# Substitutions in a nanobody modelled against an Enterobacterales immunity protein

Target, an immunity protein from Enterobacterales: MINFKEMIERESVENILLYLAPLRSFPDIDNMFVRYKFEIIEKGLLYPAYANLLKGGMFIEDEKGHTRKGPNWKEPEFVTKKKYGIE

Starting nanobody (VHH): EVQLVESGGGLVQAGGSLGLSCSASGLTVSSNDMGWYRQAPGKQREFVARIEPDGITYYADTVKGRFTISRDNAKNTVYLQMNSLKPEDTAVYYCSSFGRDYRSYWGQGTLVTVSS

Structure prediction before any mutation:
């Protein structure tokens, strides 16, 4: 079971997005941040962080607007190290 | 089956007020994180407000002081009171629930149009 609380509290917004944005809808990611790190949502910082990653080629969007890994996408270190219960 | 049904949307002049309701079935509003999101044409769906089981509320900075989320547990209903409305508040407003399993449920939305 993934410990989303520790992940969201300890990792940067950008690294969390590199992991979650290809896997979950933005409203679900938003809900997780409201629960565990509300200041990011309160200050409207989630979508600017995503927009920067998209501009940098870490993500691309498909024809339906879903986020896919882009040519510059790299697995964040916490995923590679299998932290927070990630397999 | 979880159902969330929004009502109360409509056309209102800037500076006006509007109250939205969200009637829930298949879940208990006092046991879930309940909230409101909105989506304007061509924009991403964005957080507006949340009320948690313990009654603590959260608001996006863009709506603080103008919007109030509340609930009536006996009616299994969540409300959003919107005051001092601005044209940029124009959007489809969605009621949401979010449980401990990290699953979100959504209504079909209610349109709020704020004219200048």
């Amino acid at each position: 079971m993934i410990n989303f609380k520790e992940m969201i509290e300890r990792e940067s917004v950008e690294n969390i997005l590199l992991y979650l944005a290809p896997l979950r809808s933005f409203p679900d990611i938003d809900n997780m941040f409201v629960r565990y790190k509300f200041e990011i949502i309160e200050k409207g910082l989630l979508y600017p962080a995503y927009a920067n990653l998209l501009k940098g080629g870490m993500f691309i969007e498909d024809e339906k607007g879903h986020t896919r890994k882009g040519p510059n996408w790299k697995e964040p270190e916490f995923v590679t190290k299998k932290k927070y219960g990630i397999e | 089956e979880v159902q969330l049904v929004e009502s109360g949307g409509g056309l209102v002049q800037a500076g006006g007020s509007l109250g939205l309701s969200c009637s829930a079935s298949g879940l208990t509003v006092s046991s879930n994180d309940m909230g409101w999101y909105r989506q304007a044409p061509g924009k991403q769906r964005e957080f507006v407000a949340r009320i948690e089981p313990d009654g603590i509320t959260y608001y996006a900075d863009t709506v603080k002081g103008r919007f109030t989320i509340s609930r009536d547990n006996a009616k299994n209903t969540v409300y959003l009171q919107m005051n001092s409305l601005k044209p940029e508040d124009t959007a489809v407003y969605y009621c949401s629930s979010f449980g401990r399993d990290y699953r979100s449920y959504w209504g079909q939305g209610t349109l709020v149009t704020v004219s200048s």

The site was mostly helical. Target residues D28, D30, N31 and R35 offered polar partners, F4, P27, M32, V34, Y36, F38, I41 and Y47 supplied hydrophobic surface, and R24 and E42 added further charges. The nanobody met this surface with both its CDR loops and its framework. Numbering is sequential along each chain, without an antibody scheme.

Nothing was measured experimentally; all structures and binding effects are computational predictions. Each variant was compared with the parent sequence, meaning the best design up to that point.

## 1. R50I/Y102T

Binder R50, in CDR2, hydrogen-bonded to target N31 and lay against V34, near the like charge of R35. Binder Y102, in CDR3, rested on target F4, M32 and Y36, hydrogen-bonding to the last. The predicted outcome was a loss of affinity, and the parent stayed. No reliable complex emerged, and the cost could not be assigned to either substitution.

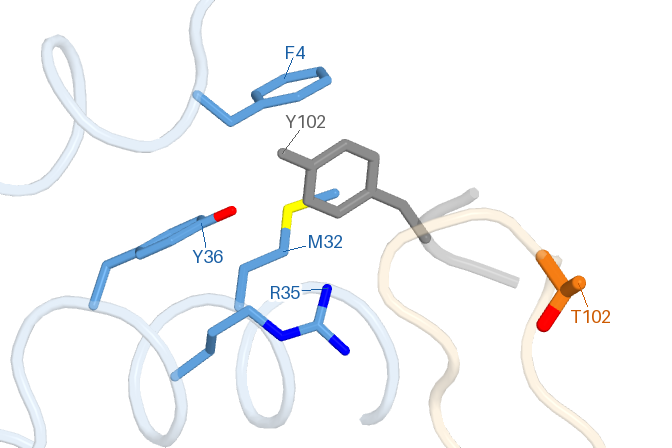
Y102T, overlaid on the parent's pose, with the old side chain gray, the new one orange, and target F4, M32, R35 and Y36 blue. Here and below, any dashes link polar atoms that lie close in one sampled model; the text goes by what most predictions agree on, which may be fewer bonds.

## 2. D33N

Binder D33, in CDR1, formed a salt bridge with target R35. The variant was predicted to bind less tightly and was dropped. Its placement was uncertain, but asparagine keeps the size of aspartate without its charge, which suggests that the charge mattered.

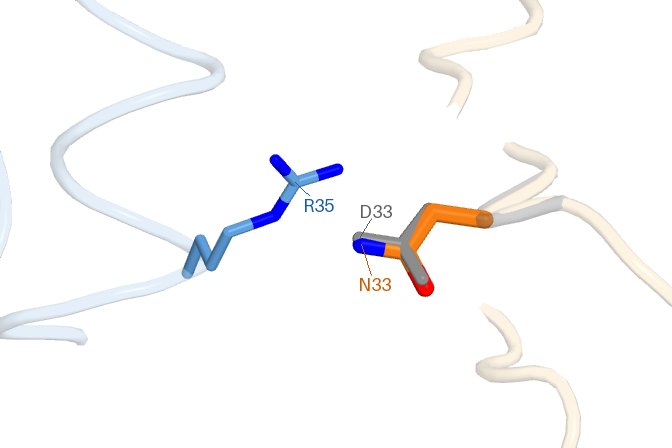
D33N, overlaid on the parent's pose, with target R35.

## 3. Y102I

This replaced only the CDR3 tyrosine lying against target F4, M32 and Y36. The substitution was classed as lowering predicted affinity and was not kept. Isoleucine might seem suited to that hydrophobic patch, but no dependable model was available to explain the result.

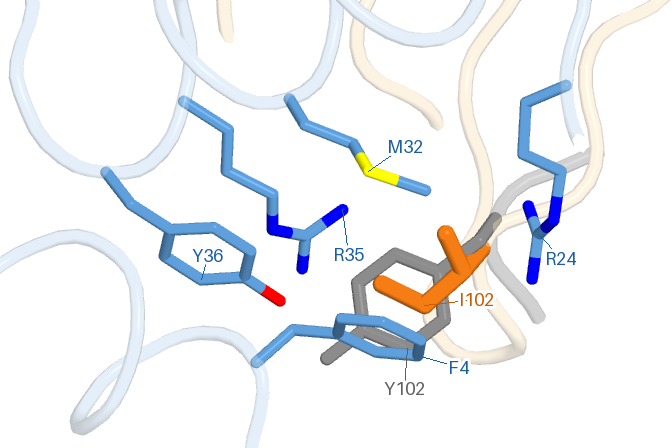
Y102I with target F4, R24, M32, R35 and Y36.

## 4. I56K/Y58L

In CDR2, binder I56 had no persistent target contact, while Y58 leaned against target F38. The modelled interaction was stronger, and this variant became the parent. L58 still met F38, so that contact evidently did not need an aromatic ring. K56 remained clear of the target, and the contacts did not reveal which substitution helped.

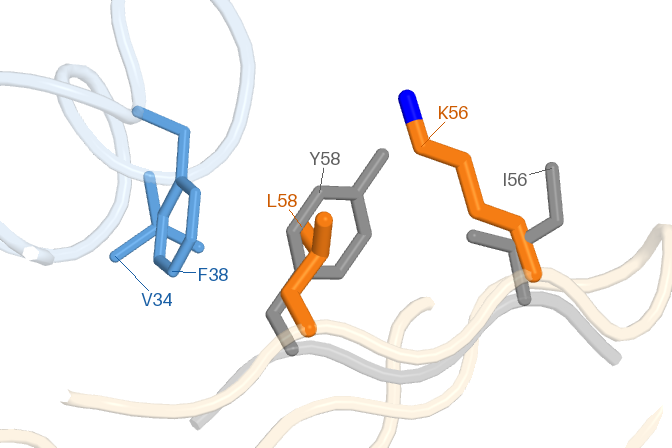
Y58L and I56K with target V34 and F38.

## 5. S104H

Binder S104, in CDR3, hydrogen-bonded to target D28 and N31. A large loss of affinity was predicted, and the parent stood. The binder could not be placed with confidence; an imidazole may be too bulky for a spot where a small hydroxyl fitted.

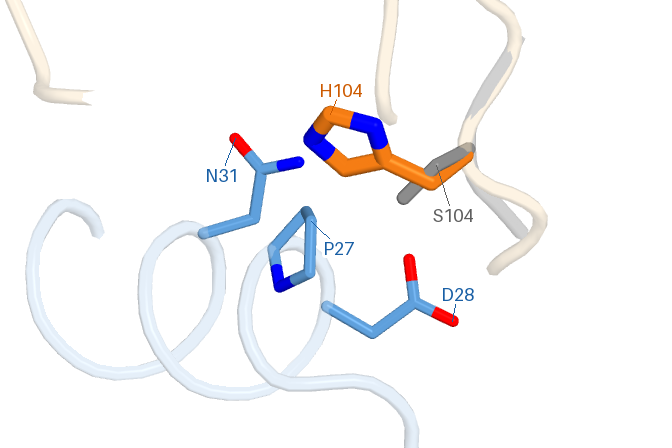
S104H, overlaid on the parent's pose, with target P27, D28 and N31.

## 6. D33Q/L58W

Binder D33 paired with target R35, and L58 touched target F38. The variant was expected to bind far less tightly and was discarded, with no trustworthy pose. Losing the charge probably contributed, given D33N, although the bulky tryptophan may also have interfered.

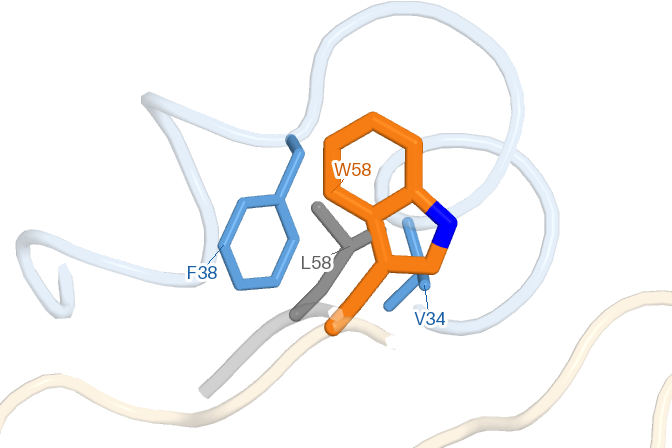
L58W with target V34 and F38.

## 7. Y59S

Binder Y59, in CDR2, only grazed target F38 and E42. The substitution lowered predicted affinity and was left behind. S59 still brushed F38, but binder K64 no longer packed against target E42. The tyrosine may have supported the neighbouring framework.

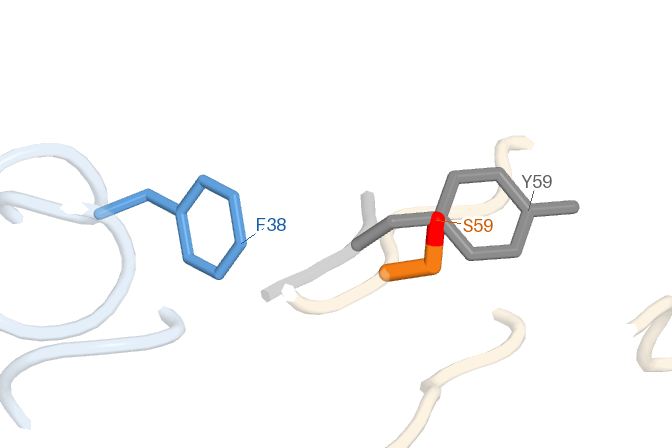
Y59S with target F38.

## 8. Y102V

Binder Y102 still covered target F4, M32 and Y36. With valine there, the computed interaction was stronger, and the variant became the parent. V102 kept F4 and M32, gave up Y36, and made a backbone hydrogen bond to target R24. In the framework, binder Y37 gained a hydrogen bond to the backbone of target N31, R45 reached target P27, and W106 hydrogen-bonded to target D28. A compact hydrophobic residue may have let the binder settle closer, though why the only slightly larger isoleucine fared differently remained unclear.

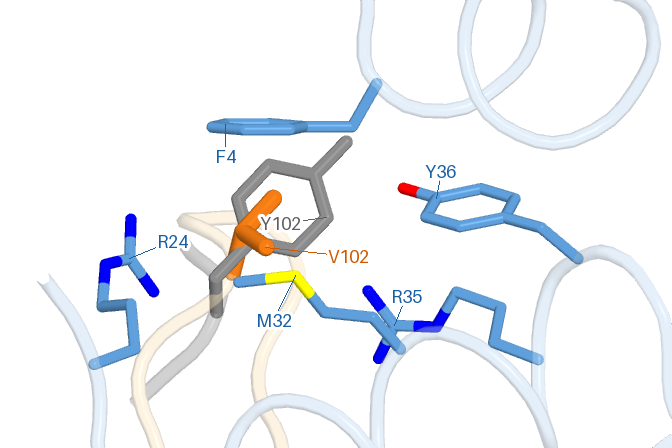
Y102V with target F4, R24, M32, R35 and Y36.

## 9. N32D

Binder N32, in CDR1, made no lasting contact with the target. The prediction was a gain of affinity, and D32 was carried forward. It made no lasting contact either, so any explanation, such as longer-range attraction to target R35, is conjecture.

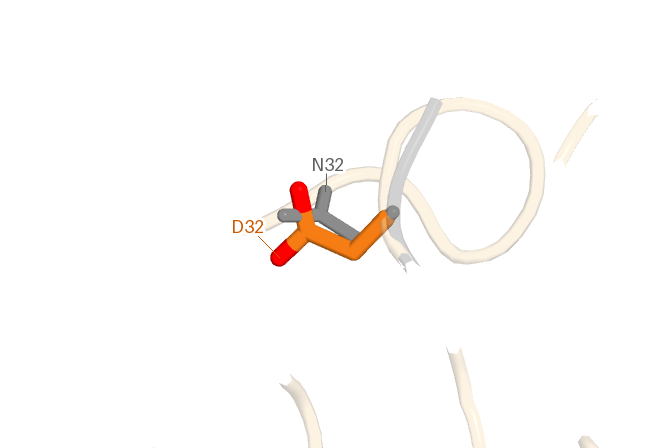
N32D, with no target residue close enough to be drawn.

## 10. D33G

This removed the binder side chain that paired with target R35. The complex was predicted to be less tight, and the parent was retained. G33 hardly reached R35, which instead formed a salt bridge with binder E52. That replacement apparently did not make up for D33.

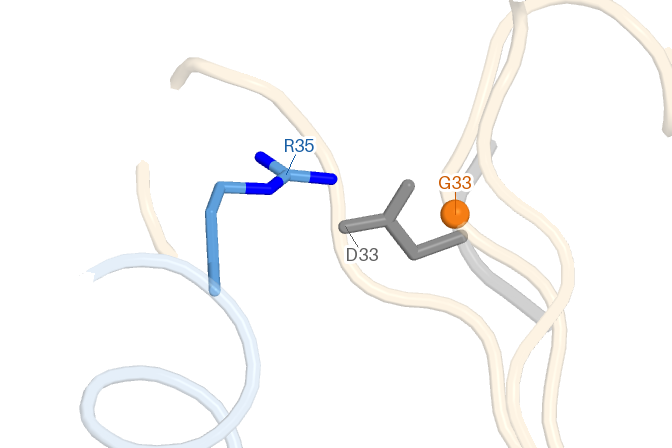
D33G with target R35.

## 11. S97K/F98M

In CDR3, binder S97 lightly touched target N31. F98 lay against target N31, M32 and R35, with its backbone hydrogen-bonded to R35. The pair sharply lowered predicted affinity and was rejected. No convincing complex was found. Lysine might have crowded N31 or been repelled by R35, but its effect was not separated from that of methionine.

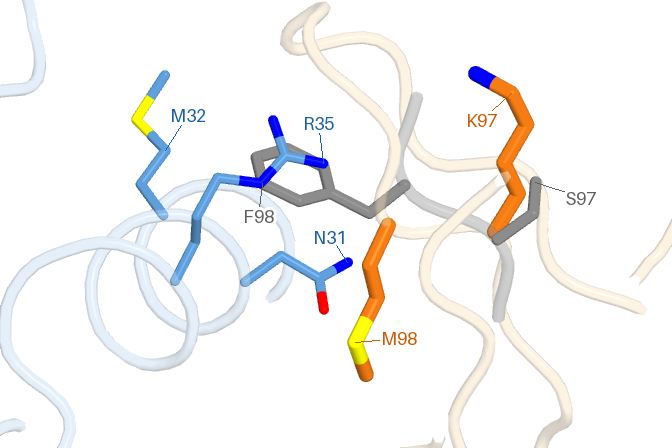
F98M and S97K, overlaid on the parent's pose, with target N31, M32 and R35.

## 12. G99Q

Binder G99, in CDR3, hydrogen-bonded through its backbone to target R35. The modelled interaction was much weaker, so glycine stayed. Q99 had no stable target contact, and binder Y37 lost its hold on target N31, although binder D61 gained a backbone hydrogen bond with target E42. The loop probably needed glycine's small size or conformational freedom.

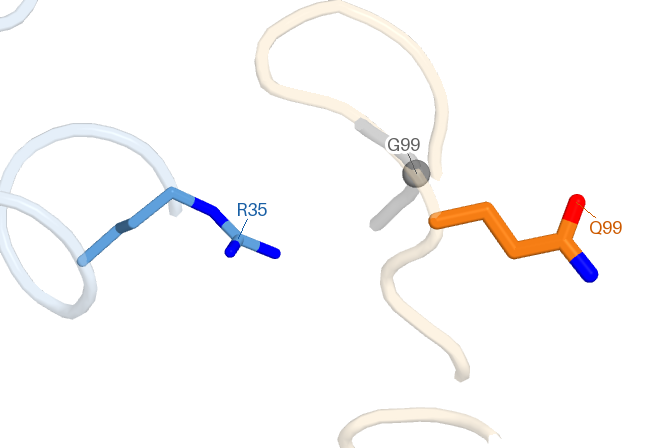
G99Q with target R35.

## 13. F98E

Here the binder's ring against target N31, M32 and R35 was exchanged for an acid. The predicted loss of affinity was large, and the parent stood. The pose was unresolved. Despite the nearby arginine, burying a carboxylate in place of a nonpolar group was probably costly.

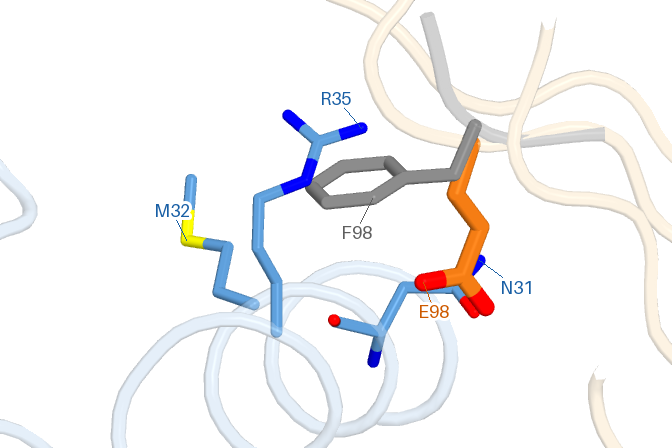
F98E, overlaid on the parent's pose, with target N31, M32 and R35.

## 14. F98Y

This added a hydroxyl to the same ring beside target N31, M32 and R35. Binding was predicted to be far less tight, and the variant was set aside. Its geometry was doubtful, but the result suggested little room for extra length or polarity.

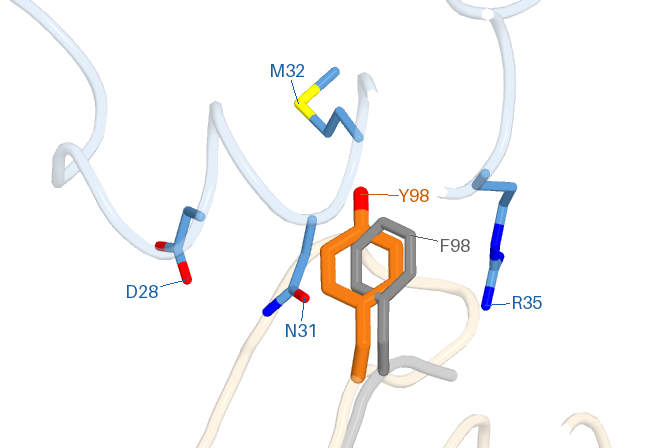
F98Y with target D28, N31, M32 and R35.

## 15. R50S/S104H

Binder R50 and S104 both hydrogen-bonded to target N31, with R50 also touching V34 and S104 bonding to D28. The combination strongly lowered predicted affinity and was not adopted. It gave no credible pose. S104H had already been very costly alone, so little could be learned about R50S.

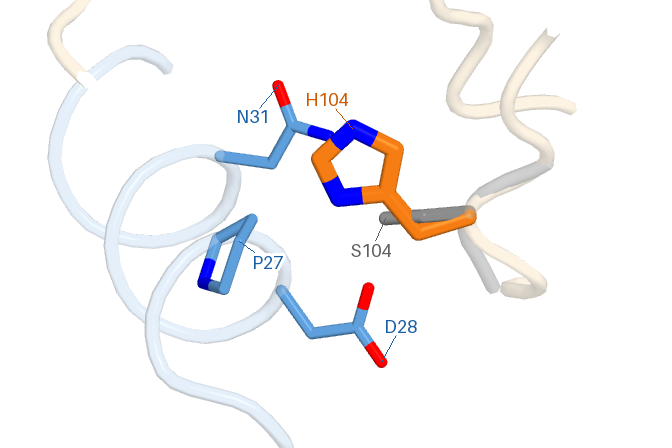
S104H, overlaid on the parent's pose, with target P27, D28 and N31.

## 16. F98L

Binder F98 again began against target N31, M32 and R35. With leucine, the computed interaction was much stronger, and the variant became the parent. L98 lost M32 but kept N31 and R35, including the backbone hydrogen bond. Binder S97 gained a backbone hydrogen bond to target N31, W106 closed onto N31, and S104 onto target D28. Binder R50 no longer sat close to the like-charged R35, while binder Y37 lost a hydrogen bond to N31 and D61 its packing against target E42. A smaller, still nonpolar side chain probably seated CDR3 better, consistent with the glutamate and tyrosine results.

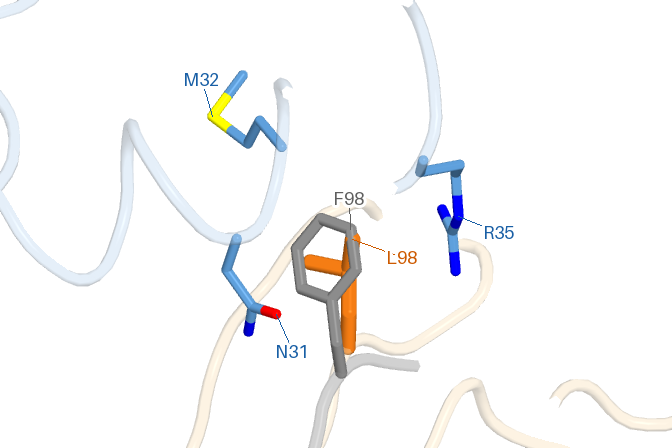
F98L with target N31, M32 and R35.

## 17. S31T/D33F

In CDR1, binder S31 had no regular target contact, while D33 still paired with target R35. A large loss of affinity was predicted, and the parent was kept. The complex could not be modelled reliably. Removing the salt bridge was the likelier cause, though S31T was never tested alone.

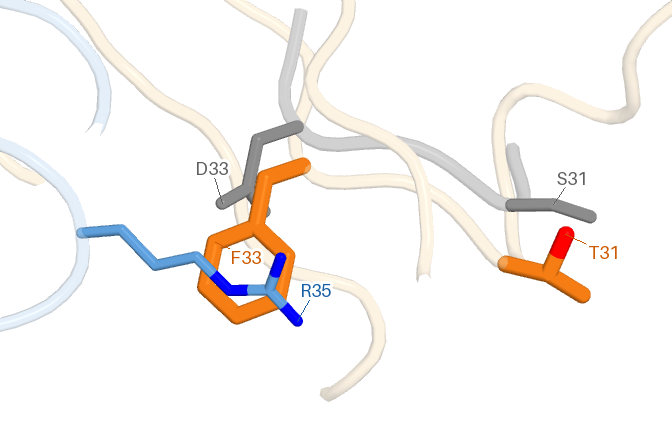
D33F and S31T with target R35.

## What the predictions favor

The best design was variant 16, carrying N32D/I56K/Y58L/F98L/Y102V. It had a confidently modelled interface and was predicted to bind far better than the starting nanobody.

Final sequence: EVQLVESGGGLVQAGGSLGLSCSASGLTVSSDDMGWYRQAPGKQREFVARIEPDGKTLYADTVKGRFTISRDNAKNTVYLQMNSLKPEDTAVYYCSSLGRDVRSYWGQGTLVTVSS

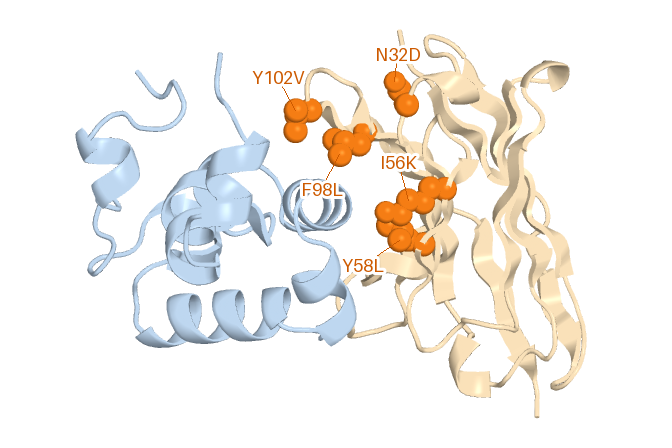
The whole final complex, with the target pale blue, the binder pale orange, and side chains that differ from the start as orange spheres.

The modelled interface centred on target N31 and R35. For R35, the predictions favor aspartate at binder position 33 and backbone hydrogen bonds from L98 and G99. Around N31, they favor keeping the small S104, with binder Y37, R50 and S97 supplying further hydrogen bonds, although those positions were never changed alone.

Compact nonpolar side chains were preferred in CDR3: leucine at 98, and valine at 102 against target F4 and M32. Binder F47 and L58 covered target F38, W106 and R45 covered target P27, and K64 paired with target E42. Binder Y59 and D32 were favored despite little or no direct contact.

The predictions argue against removing the charge at binder position 33, putting glutamate or tyrosine at 98, enlarging 99 or 104, or assuming that isoleucine can stand in for valine at 102.